A phenylalanine sat near the start of a helix rich in acidic residues, and that helix, with a neighbouring strand and loop, formed the site addressed here. The target was a UPF0033 domain-containing protein from Actinomyces, possibly just one domain of it, and the binder was a 121-residue nanobody. Every structure and binding outcome below came from computation, and nothing was measured.

Target sequence: MRTVLETTGQVCPFPVIEAEEAMEDLDIGDELVIGFDCTQGTQSLPAWAADNGYTVTEFERTGDAAWTITVRK

Starting nanobody: QVQLVETGGGLVQPGGSLRLSCTASGFLIEDYLTNWVRQAPGKGLEWLSSILRKSGKELYADSVKGRFTISRDNAKNTLYLQMNSLQPDDTAVYFCAKFEYRPNSPSESYWGQGTQVTVSS

Backbone model:
Amino acid sequence: MRTVLETTGQVCPFPVIEAEEAMEDLDIGDELVIGFDCTQGTQSLPAWAADNGYTVTEFERTGDAAWTITVRK
Amino acid sequence: QVQLVETGGGLVQPGGSLRLSCTASGFLIEDYLTNWVRQAPGKGLEWLSSILRKSGKELYADSVKGRFTISRDNAKNTLYLQMNSLQPDDTAVYFCAKFEYRPNSPSESYWGQGTQVTVSS
């Protein structure tokens, strides 16, 4: 199962906070696709994933200061 | 109609304590990600603390860990922030905010008008 969490327009660290919230609805093996445009998210989201034992499966830039990261629970 | 109203701000001396309240209307606080954020004069927004919807897990910014405590009273539909050991750099307008997580849709945020906290001798 793949779920999209769109957080563009929100300041850091809210993309991480919303990602923690969203993971509570997912099962092991599900993927969360996180859209964000807060620059610190490029460091904080991978670190958050590692701290929780989640796997980053995709990470790409989608605009001048916009990114998408996919994290498997 | 979604509404958040912060109260409990005021003037306090350094080392003092305050408890802020955020009373919600139009939704149940237990059903959403709820947050405290502050804005010091001339500064950007600083996230302080959150309660996650399902688990009730409390998150804190490093700057307030050990001094501030978030809580909620679902019967009163109210979010609280207990602030201890206040210092002058805690002076700010304090906001509560509700975030609506919607899978596969843009998330939305709703904010109160804020309550002023001033820490000064």
């Amino acid at each position: 199962m793949r779920t999209v969490l769109e957080t563009t327009g929100q300041v850091c660290p809210f993309p991480v906070i919303e990602a923690e919230e969203a993971m509570e609805d997912l099962d092991i093996g599900d993927e969360l696709v996180i859209g964000f445009d807060c620059t610190q998210g490029t460091q904080s989201l991978p670190a958050w994933a590692a701290d929780n034992g989640y796997t980053v499966t995709e990470f790409e830039r989608t605009g001048d200061a916009a990114w998408t990261i996919t994290v498997r629970k | 109609q979604v509404q958040l109203v912060e109260t409990g701000g005021g003037l306090v001396q350094p080392g003092g304590s305050l408890r802020l309240s955020c009373t919600a209307s139009g939704f149940l606080i237990e059903d959403y990600l709820t947050n405290w954020v502050r804005q010091a004069p001339g500064k950007g927004l600083e996230w302080l603390s959150s309660i996650l919807r399902k688990s009730g897990k409390e998150l804190y910014a490093d700057s307030v860990k050990g001094r501030f405590t978030i809580s909620r009273d679902n019967a009163k539909n109210t979010l609280y922030l207990q602030m201890n050991s206040l210092q002058p750099d805690d002076t700010a307008v304090y906001f509560c905010a509700k975030f609506e997580y919607r899978p596969n849709s843009p998330s939305e945020s709703y904010w109160g008008q804020g309550t002023q906290v001033t820490v000064s001798s």

Numbering runs sequentially along each chain and follows no antibody scheme. In the starting model, the nanobody's framework residues V37 and W47 covered the target's F14, CDR2 faced the acidic stretch from E20 to D25, and CDR3 reached the target's strand around V4 and E6. Each mutant was built on the working design, the best one up to that point, and compared with it.

## Mutant 1: N104G

For binding to the target, N104G in CDR3 was predicted to be beneficial, and it entered the working design. N104 had hydrogen-bonded to the backbone of the target's V4, whereas glycine made no steady contact. The rest of the loop adjusted: Y101 took up a bond to the V4 backbone and left the target's A22, and P106 settled against E6. The binder's S107 traded side-chain bonds to Q10 and the E6 backbone for a backbone bond to Q10. Glycine's flexibility may have let the loop fit the strand better.

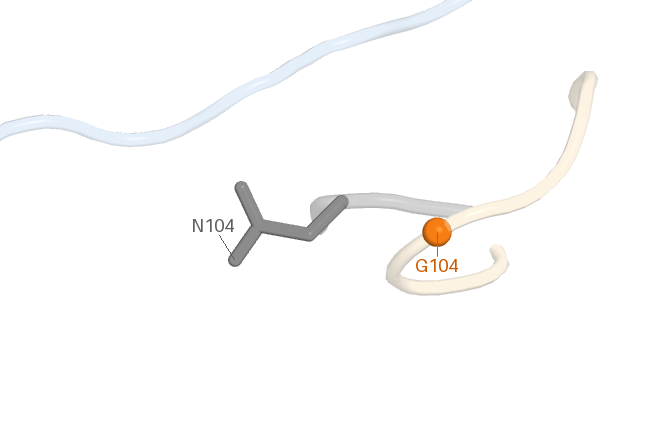
N104G, with the old binder laid onto the new pose, the old side chain gray and the new residue orange; target residues, blue in close-ups, are too distant to appear here. Dashes in these pictures mark polar contacts in a single prediction; a bond that most other predictions lack is treated as absent in the text.

## Mutant 2: S105E

With S105E in CDR3, the working design was roughly matched as a predicted binder, and the swap was not kept. Serine and glutamate both only grazed the target's E6, which may be why the added negative charge was tolerated. Nearby, the bond to the target's V4 backbone passed from Y101 to G104, while Y101 regained A22 and P103 met T3, all without a clear net effect.

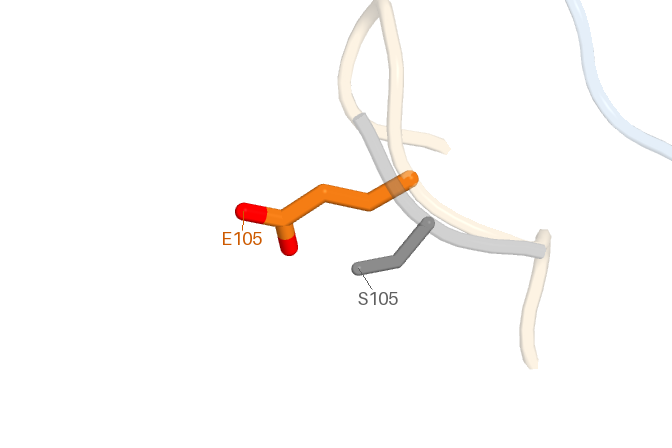
S105E, with no target residue near enough to be drawn.

## Mutant 3: Y101V/P106H/S109Q

Our model suggested that Y101V/P106H/S109Q enhanced recognition of the target, and all three CDR3 swaps were carried forward. Y101 had reached V4 and L5 on the target's strand, but the smaller valine lay against E18 and E21 on the helix. H106 kept proline's packing against E6 and added hydrogen bonds to the backbone and side chain of the target's T8. Q109 was long enough to hydrogen-bond to the target's Q10, which serine had only brushed.

The binder's P103 and G104 also engaged T3 and V4, while L33, N35 and F99 lost contact with E18, F14 and Q10, respectively. Better polar pairing with the target's loop plausibly outweighed those losses, though no single swap could be credited.

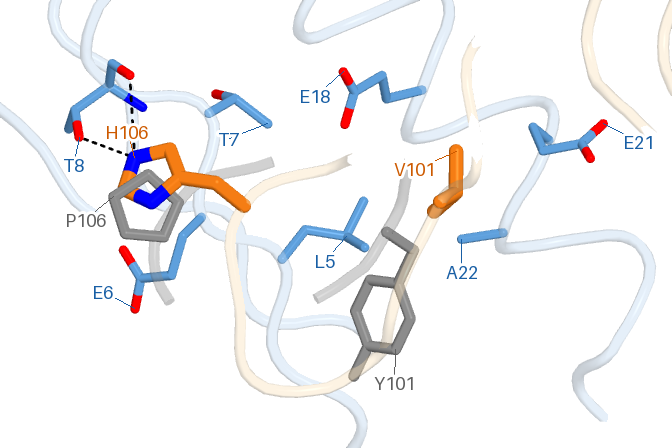
Y101V and P106H, with target residues including L5, E6, T8, E18 and E21.

## Mutant 4: K54H/F99Y/P103S/S105Y

The K54H/F99Y/P103S/S105Y mutant was assessed next, and its predicted binding was far weaker than that of the working design. In CDR2, H54 still rested on the target's E24 but offered D25 only a hydrogen bond in place of lysine's salt bridge. In CDR3, Y99 kept the packing against F14 and E18 and added a bond to Q10. S103 gave up most of proline's contact with T3, Y105 found no steady partner where serine had skimmed the strand, and H106 lost its bond to the T8 side chain. Weaker charge pairing and a looser loop could both have contributed, and the set was dropped.

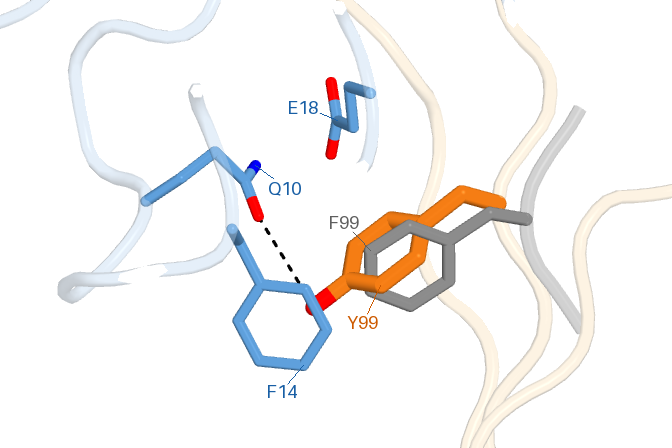
F99Y beside the target's Q10, F14 and E18.

## Mutant 5: I29L/E58L/S105E/E108H

In simulations of the complex, the I29L/E58L/S105E/E108H mutant was predicted to bind more favorably than the working design and replaced it. The contacts did not explain the gain. Positions 29 in CDR1, 58 in CDR2 and 108 in CDR3 had no steady target contact before or after, and position 105 remained at the fringe, near the target's E6. The set removed one net negative charge, which might suit so acidic a site, but that was only an inference. S105E alone had been neutral in an earlier background.

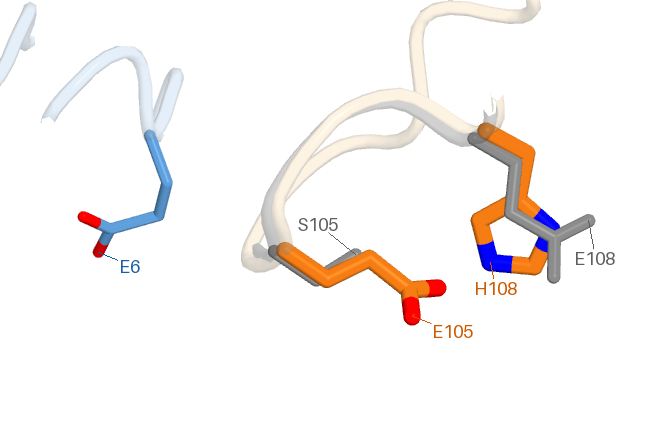
S105E and E108H, with the target's E6.

## Mutant 6: L59Y/F99H/V101H

For predicted binding, L59Y/F99H/V101H was strongly detrimental, and it was set aside. In CDR2, Y59 kept leucine's contact with the target's E20, hydrogen-bonded to it and reached I17. In CDR3, H99 stayed on F14 and E18 and gained a bond to E18, while H101 left valine's place on the helix for L5. Elsewhere, the binder's V37 came off F14, K57 lost its salt bridge to E20, and P103 left T3. The new hydrogen bonds apparently did not repay the lost packing and charge pairing, although the swaps could not be judged separately.

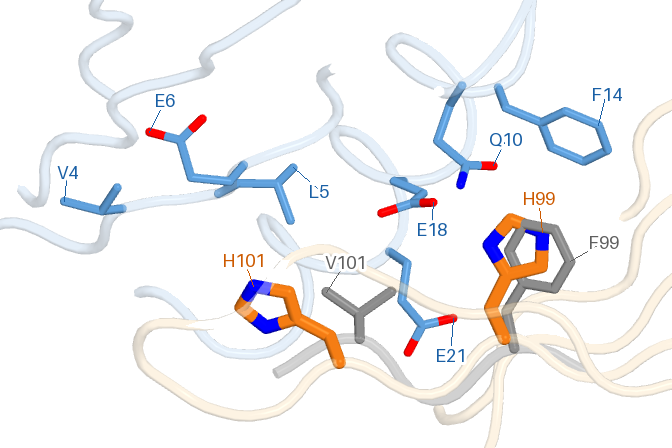
F99H and V101H, with target residues including L5, F14, E18 and E21.

## Mutant 7: L52N

Set against L52N, the working design remained the better predicted binder. L52 in CDR2 had lain across the target's E20, E21 and E24. Asparagine hydrogen-bonded to E24 and packed there, but lost the other glutamates. Glutamate has a nonpolar stem beneath its charged tip, and leucine probably served better by covering those stems.

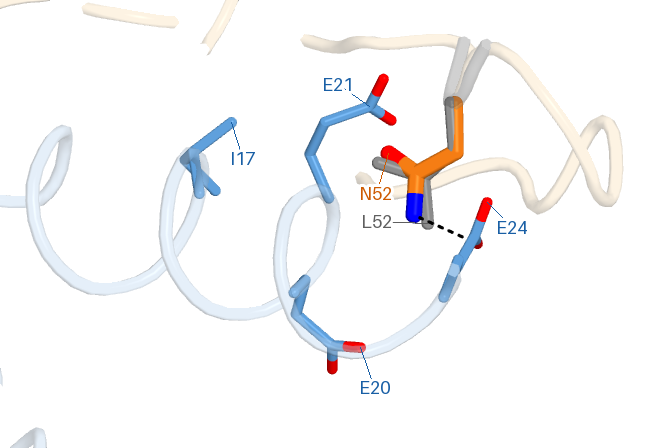
L52N among the target's I17, E20, E21 and E24.

## Mutant 8: L52V/S55D/S107N

Our model suggested that L52V/S55D/S107N severely hindered recognition, and the swaps were discarded. The mutant could not be placed reliably on the target, so its contacts were unknown. In the working design, L52 had covered the target's glutamate stems, S55 in CDR2 had hydrogen-bonded to E24, and S107 in CDR3 to E18. Aspartate beside E24 would be expected to repel it, and valine has less reach than leucine, but none of these swaps was tested alone.

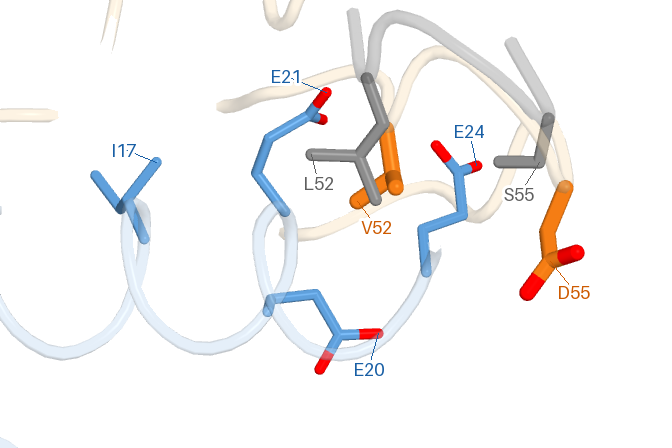
L52V and S55D, with the target's I17, E20, E21 and E24.

## Mutant 9: R53L

When R53L was assessed, its computed binding was weaker than that of the working design, so arginine stayed. R53 in CDR2 had formed salt bridges with the target's E21 and D25, a helical turn apart. Leucine retained only the backbone hydrogen bond to E21. The binder's K54 gained a bond to the backbone of E24, which seemingly could not make up for the missing charge.

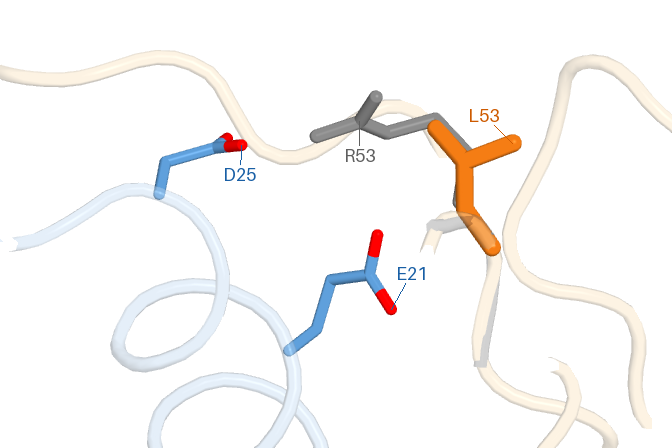
R53L opposite the target's E21 and D25.

## Mutant 10: F99D/G104P/S107I/Q109R

In simulations, the CDR3 mutant F99D/G104P/S107I/Q109R was predicted to bind less favorably than the working design and was not kept. D99 lost phenylalanine's contact with the target's F14 and put a negative charge close to E18. P104, lacking an amide hydrogen, lost glycine's backbone bond to V4. I107 replaced serine's hydrogen bond to E18 with packing against Q10 and E18, and the binder's L59 and V101 came away from the helix.

In return, R109 kept the bond to the target's Q10, touched F14 and formed a salt bridge with E18. The binder's N35 also met F14, and E105 paired with the E6 backbone. These gains may have cushioned the losses.

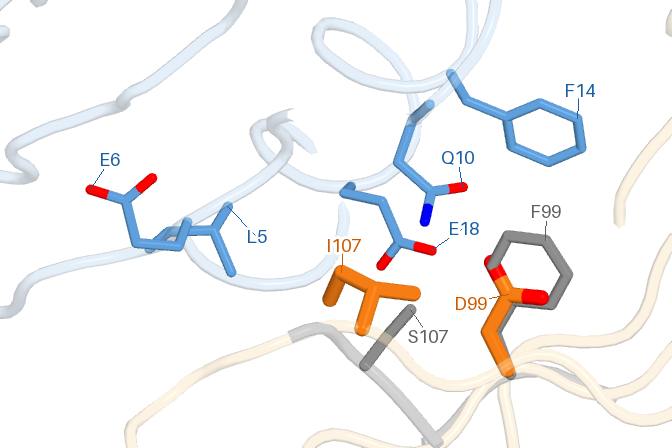
S107I and F99D, with the target's L5, E6, Q10, F14 and E18.

## Mutant 11: F99R

For binding to the target, F99R was predicted to be strongly detrimental, and F99 was retained. Arginine still lay against the target's F14 and E18, and it added a salt bridge to E18 and a hydrogen bond to Q10. However, the binder's Q109 lost its own bond to Q10, and L59 and V101 lost their packing against E20 and E21. A nonpolar ring probably fitted beside F14 better than a charged group, which is costly to remove from water.

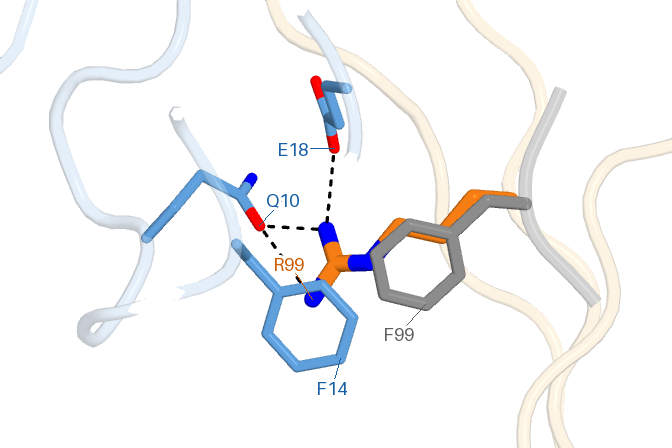
F99R next to the target's Q10, F14 and E18.

## Mutant 12: L33Q

Compared with L33Q, the working design was by far the better predicted binder and stayed in place. L33 in CDR1 had touched the target's I17 and E21, and glutamine kept only E21. The bond from the binder's Q109 to Q10 also disappeared. I17 adjoins F14 on the helix, and a polar amide was probably a poor cover for this hydrophobic patch.

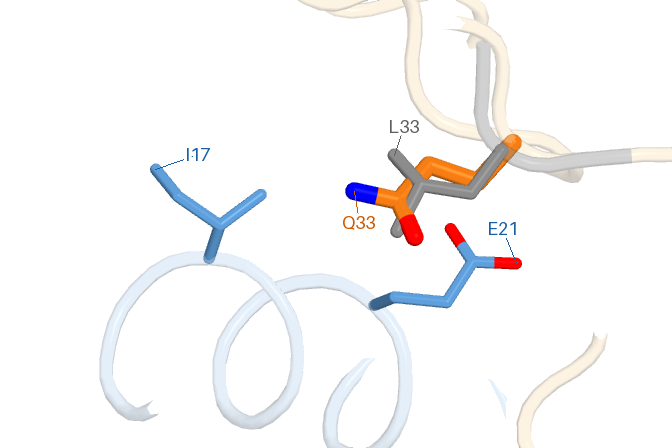
L33Q with the target's I17 and E21.

## Mutant 13: N35Y

Our model suggested that N35Y greatly hindered recognition, and it was rejected. N35 in CDR1 had made only glancing contact with the target's F14 and I17. Tyrosine packed against F14, but the binder's F99 lost its own hold there. L59 also left E20, and V101 exchanged E18 for L5. The large ring appeared to crowd a space that its neighbours already served.

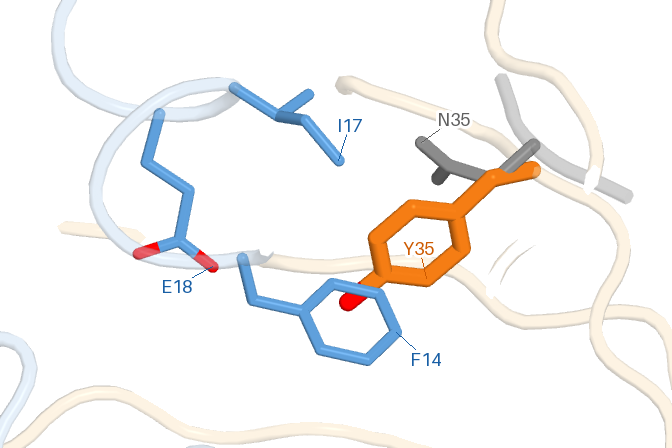
N35Y near the target's F14, I17 and E18.

## Mutant 14: E30R

The E30R mutant was assessed next, and its predicted binding was about on par with that of the working design, which was left unchanged. Neither side chain at this CDR1 position made steady contact with the target. Adding positive charge away from the interface was therefore no automatic benefit, which also argued for caution about the charge explanation for mutant 5.

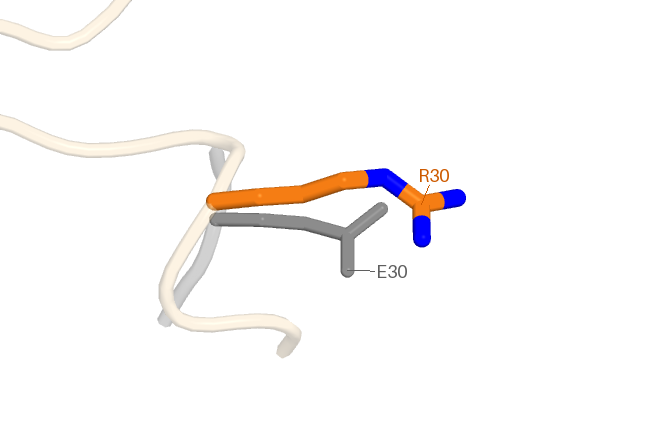
E30R, with no target residue close enough to show.

## Mutant 15: L33D/S55D/S107R

In simulations, the L33D/S55D/S107R mutant was predicted to bind far less favorably than the working design and was dropped. No trustworthy arrangement of the complex emerged. The swaps replaced the leucine that had covered the target's I17 and E21, along with the serines that had bonded to E24 and E18. New aspartates facing an acidic helix were a likely problem, and arginine may have been too bulky at 107, but their shares could not be separated here.

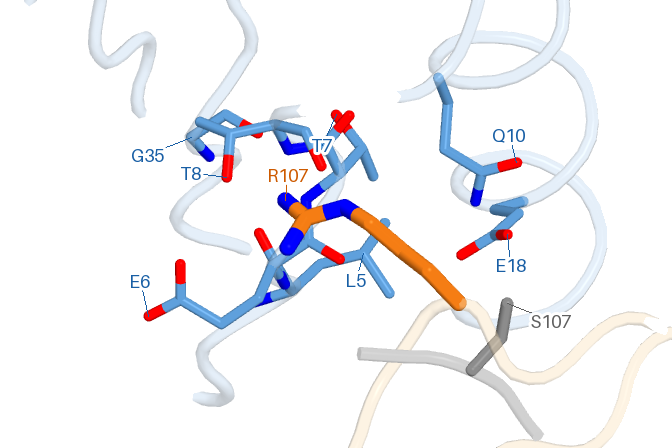
S107R, with the mutant laid onto the earlier design's pose and target residues including E6, T8, Q10 and E18.

## Mutant 16: L33D

For predicted binding, L33D alone was strongly detrimental, and leucine stayed. Again the complex could not be modelled with confidence, so this swap was enough to produce the kind of failure seen in mutant 15, without clearing the other two. Together with L33Q, it suggested that position 33 needed a hydrophobic side chain against the target's I17. Aspartate probably added repulsion from the nearby E18 and E21.

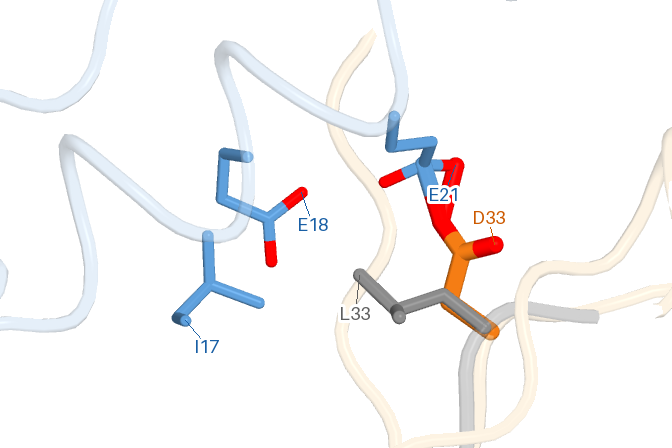
L33D beside the target's I17, E18 and E21.

## Mutant 17: K54S

Set against K54S, the working design was the better predicted binder and was kept. Serine at this CDR2 position preserved the backbone hydrogen bond and packing with the target's E24 but lost the salt bridge to D25. As with R53L, the result pointed to the value of a positive charge placed directly against this end of the helix.

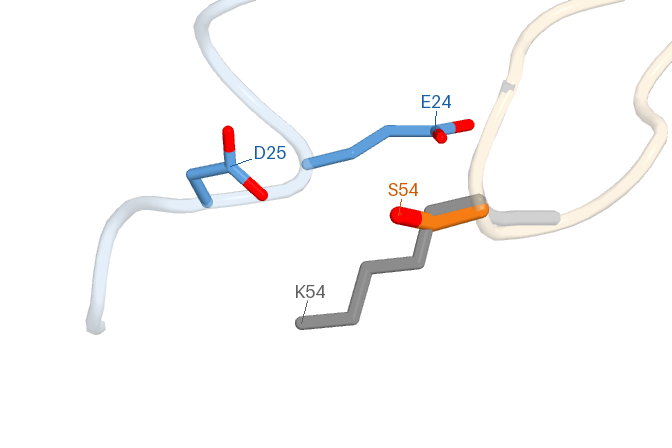
K54S opposite the target's E24 and D25.

## The resulting design

The best design overall was mutant 5, which carried I29L/E58L/Y101V/N104G/S105E/P106H/E108H/S109Q relative to the start. It was predicted to bind far better than the starting nanobody, and its interface was modelled with confidence.

Final sequence: QVQLVETGGGLVQPGGSLRLSCTASGFLLEDYLTNWVRQAPGKGLEWLSSILRKSGKLLYADSVKGRFTISRDNAKNTLYLQMNSLQPDDTAVYFCAKFEVRPGEHSHQYWGQGTQVTVSS

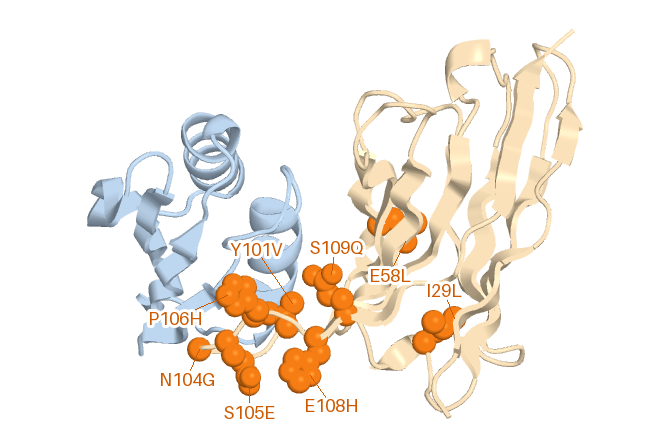
The whole final complex, with the target pale blue, the binder pale orange and the side chains that differ from the start as orange spheres.

## What the target asked of a binder

The predictions favored nonpolar cover for the target's P13, F14 and I17, supplied by the binder's L33, V37, W47 and F99, with the modest N35 preferred over a bulky ring. Along the acidic end of the helix, they favored leucine at 52 across the glutamate stems and positive side chains at 53 and 54 for the target's E21 and D25. The binder's S55 bonded to E24, and K57 and L59 met E20, although those positions were never tested singly.

In CDR3, the models favored glycine at 104 and the combination of a compact V101 with the hydrogen-bonding H106 and Q109, which reached the target's T8 and Q10. The binder's P103 and S107 completed the contact at T3 and E18.

The predictions argued against polar residues at 33 or 52, charge at 99, bulk at 35, removal of either positive charge at 53 or 54, and probably any new acid facing the helix. An extra hydrogen bond or salt bridge often failed to help when existing packing was lost along with it.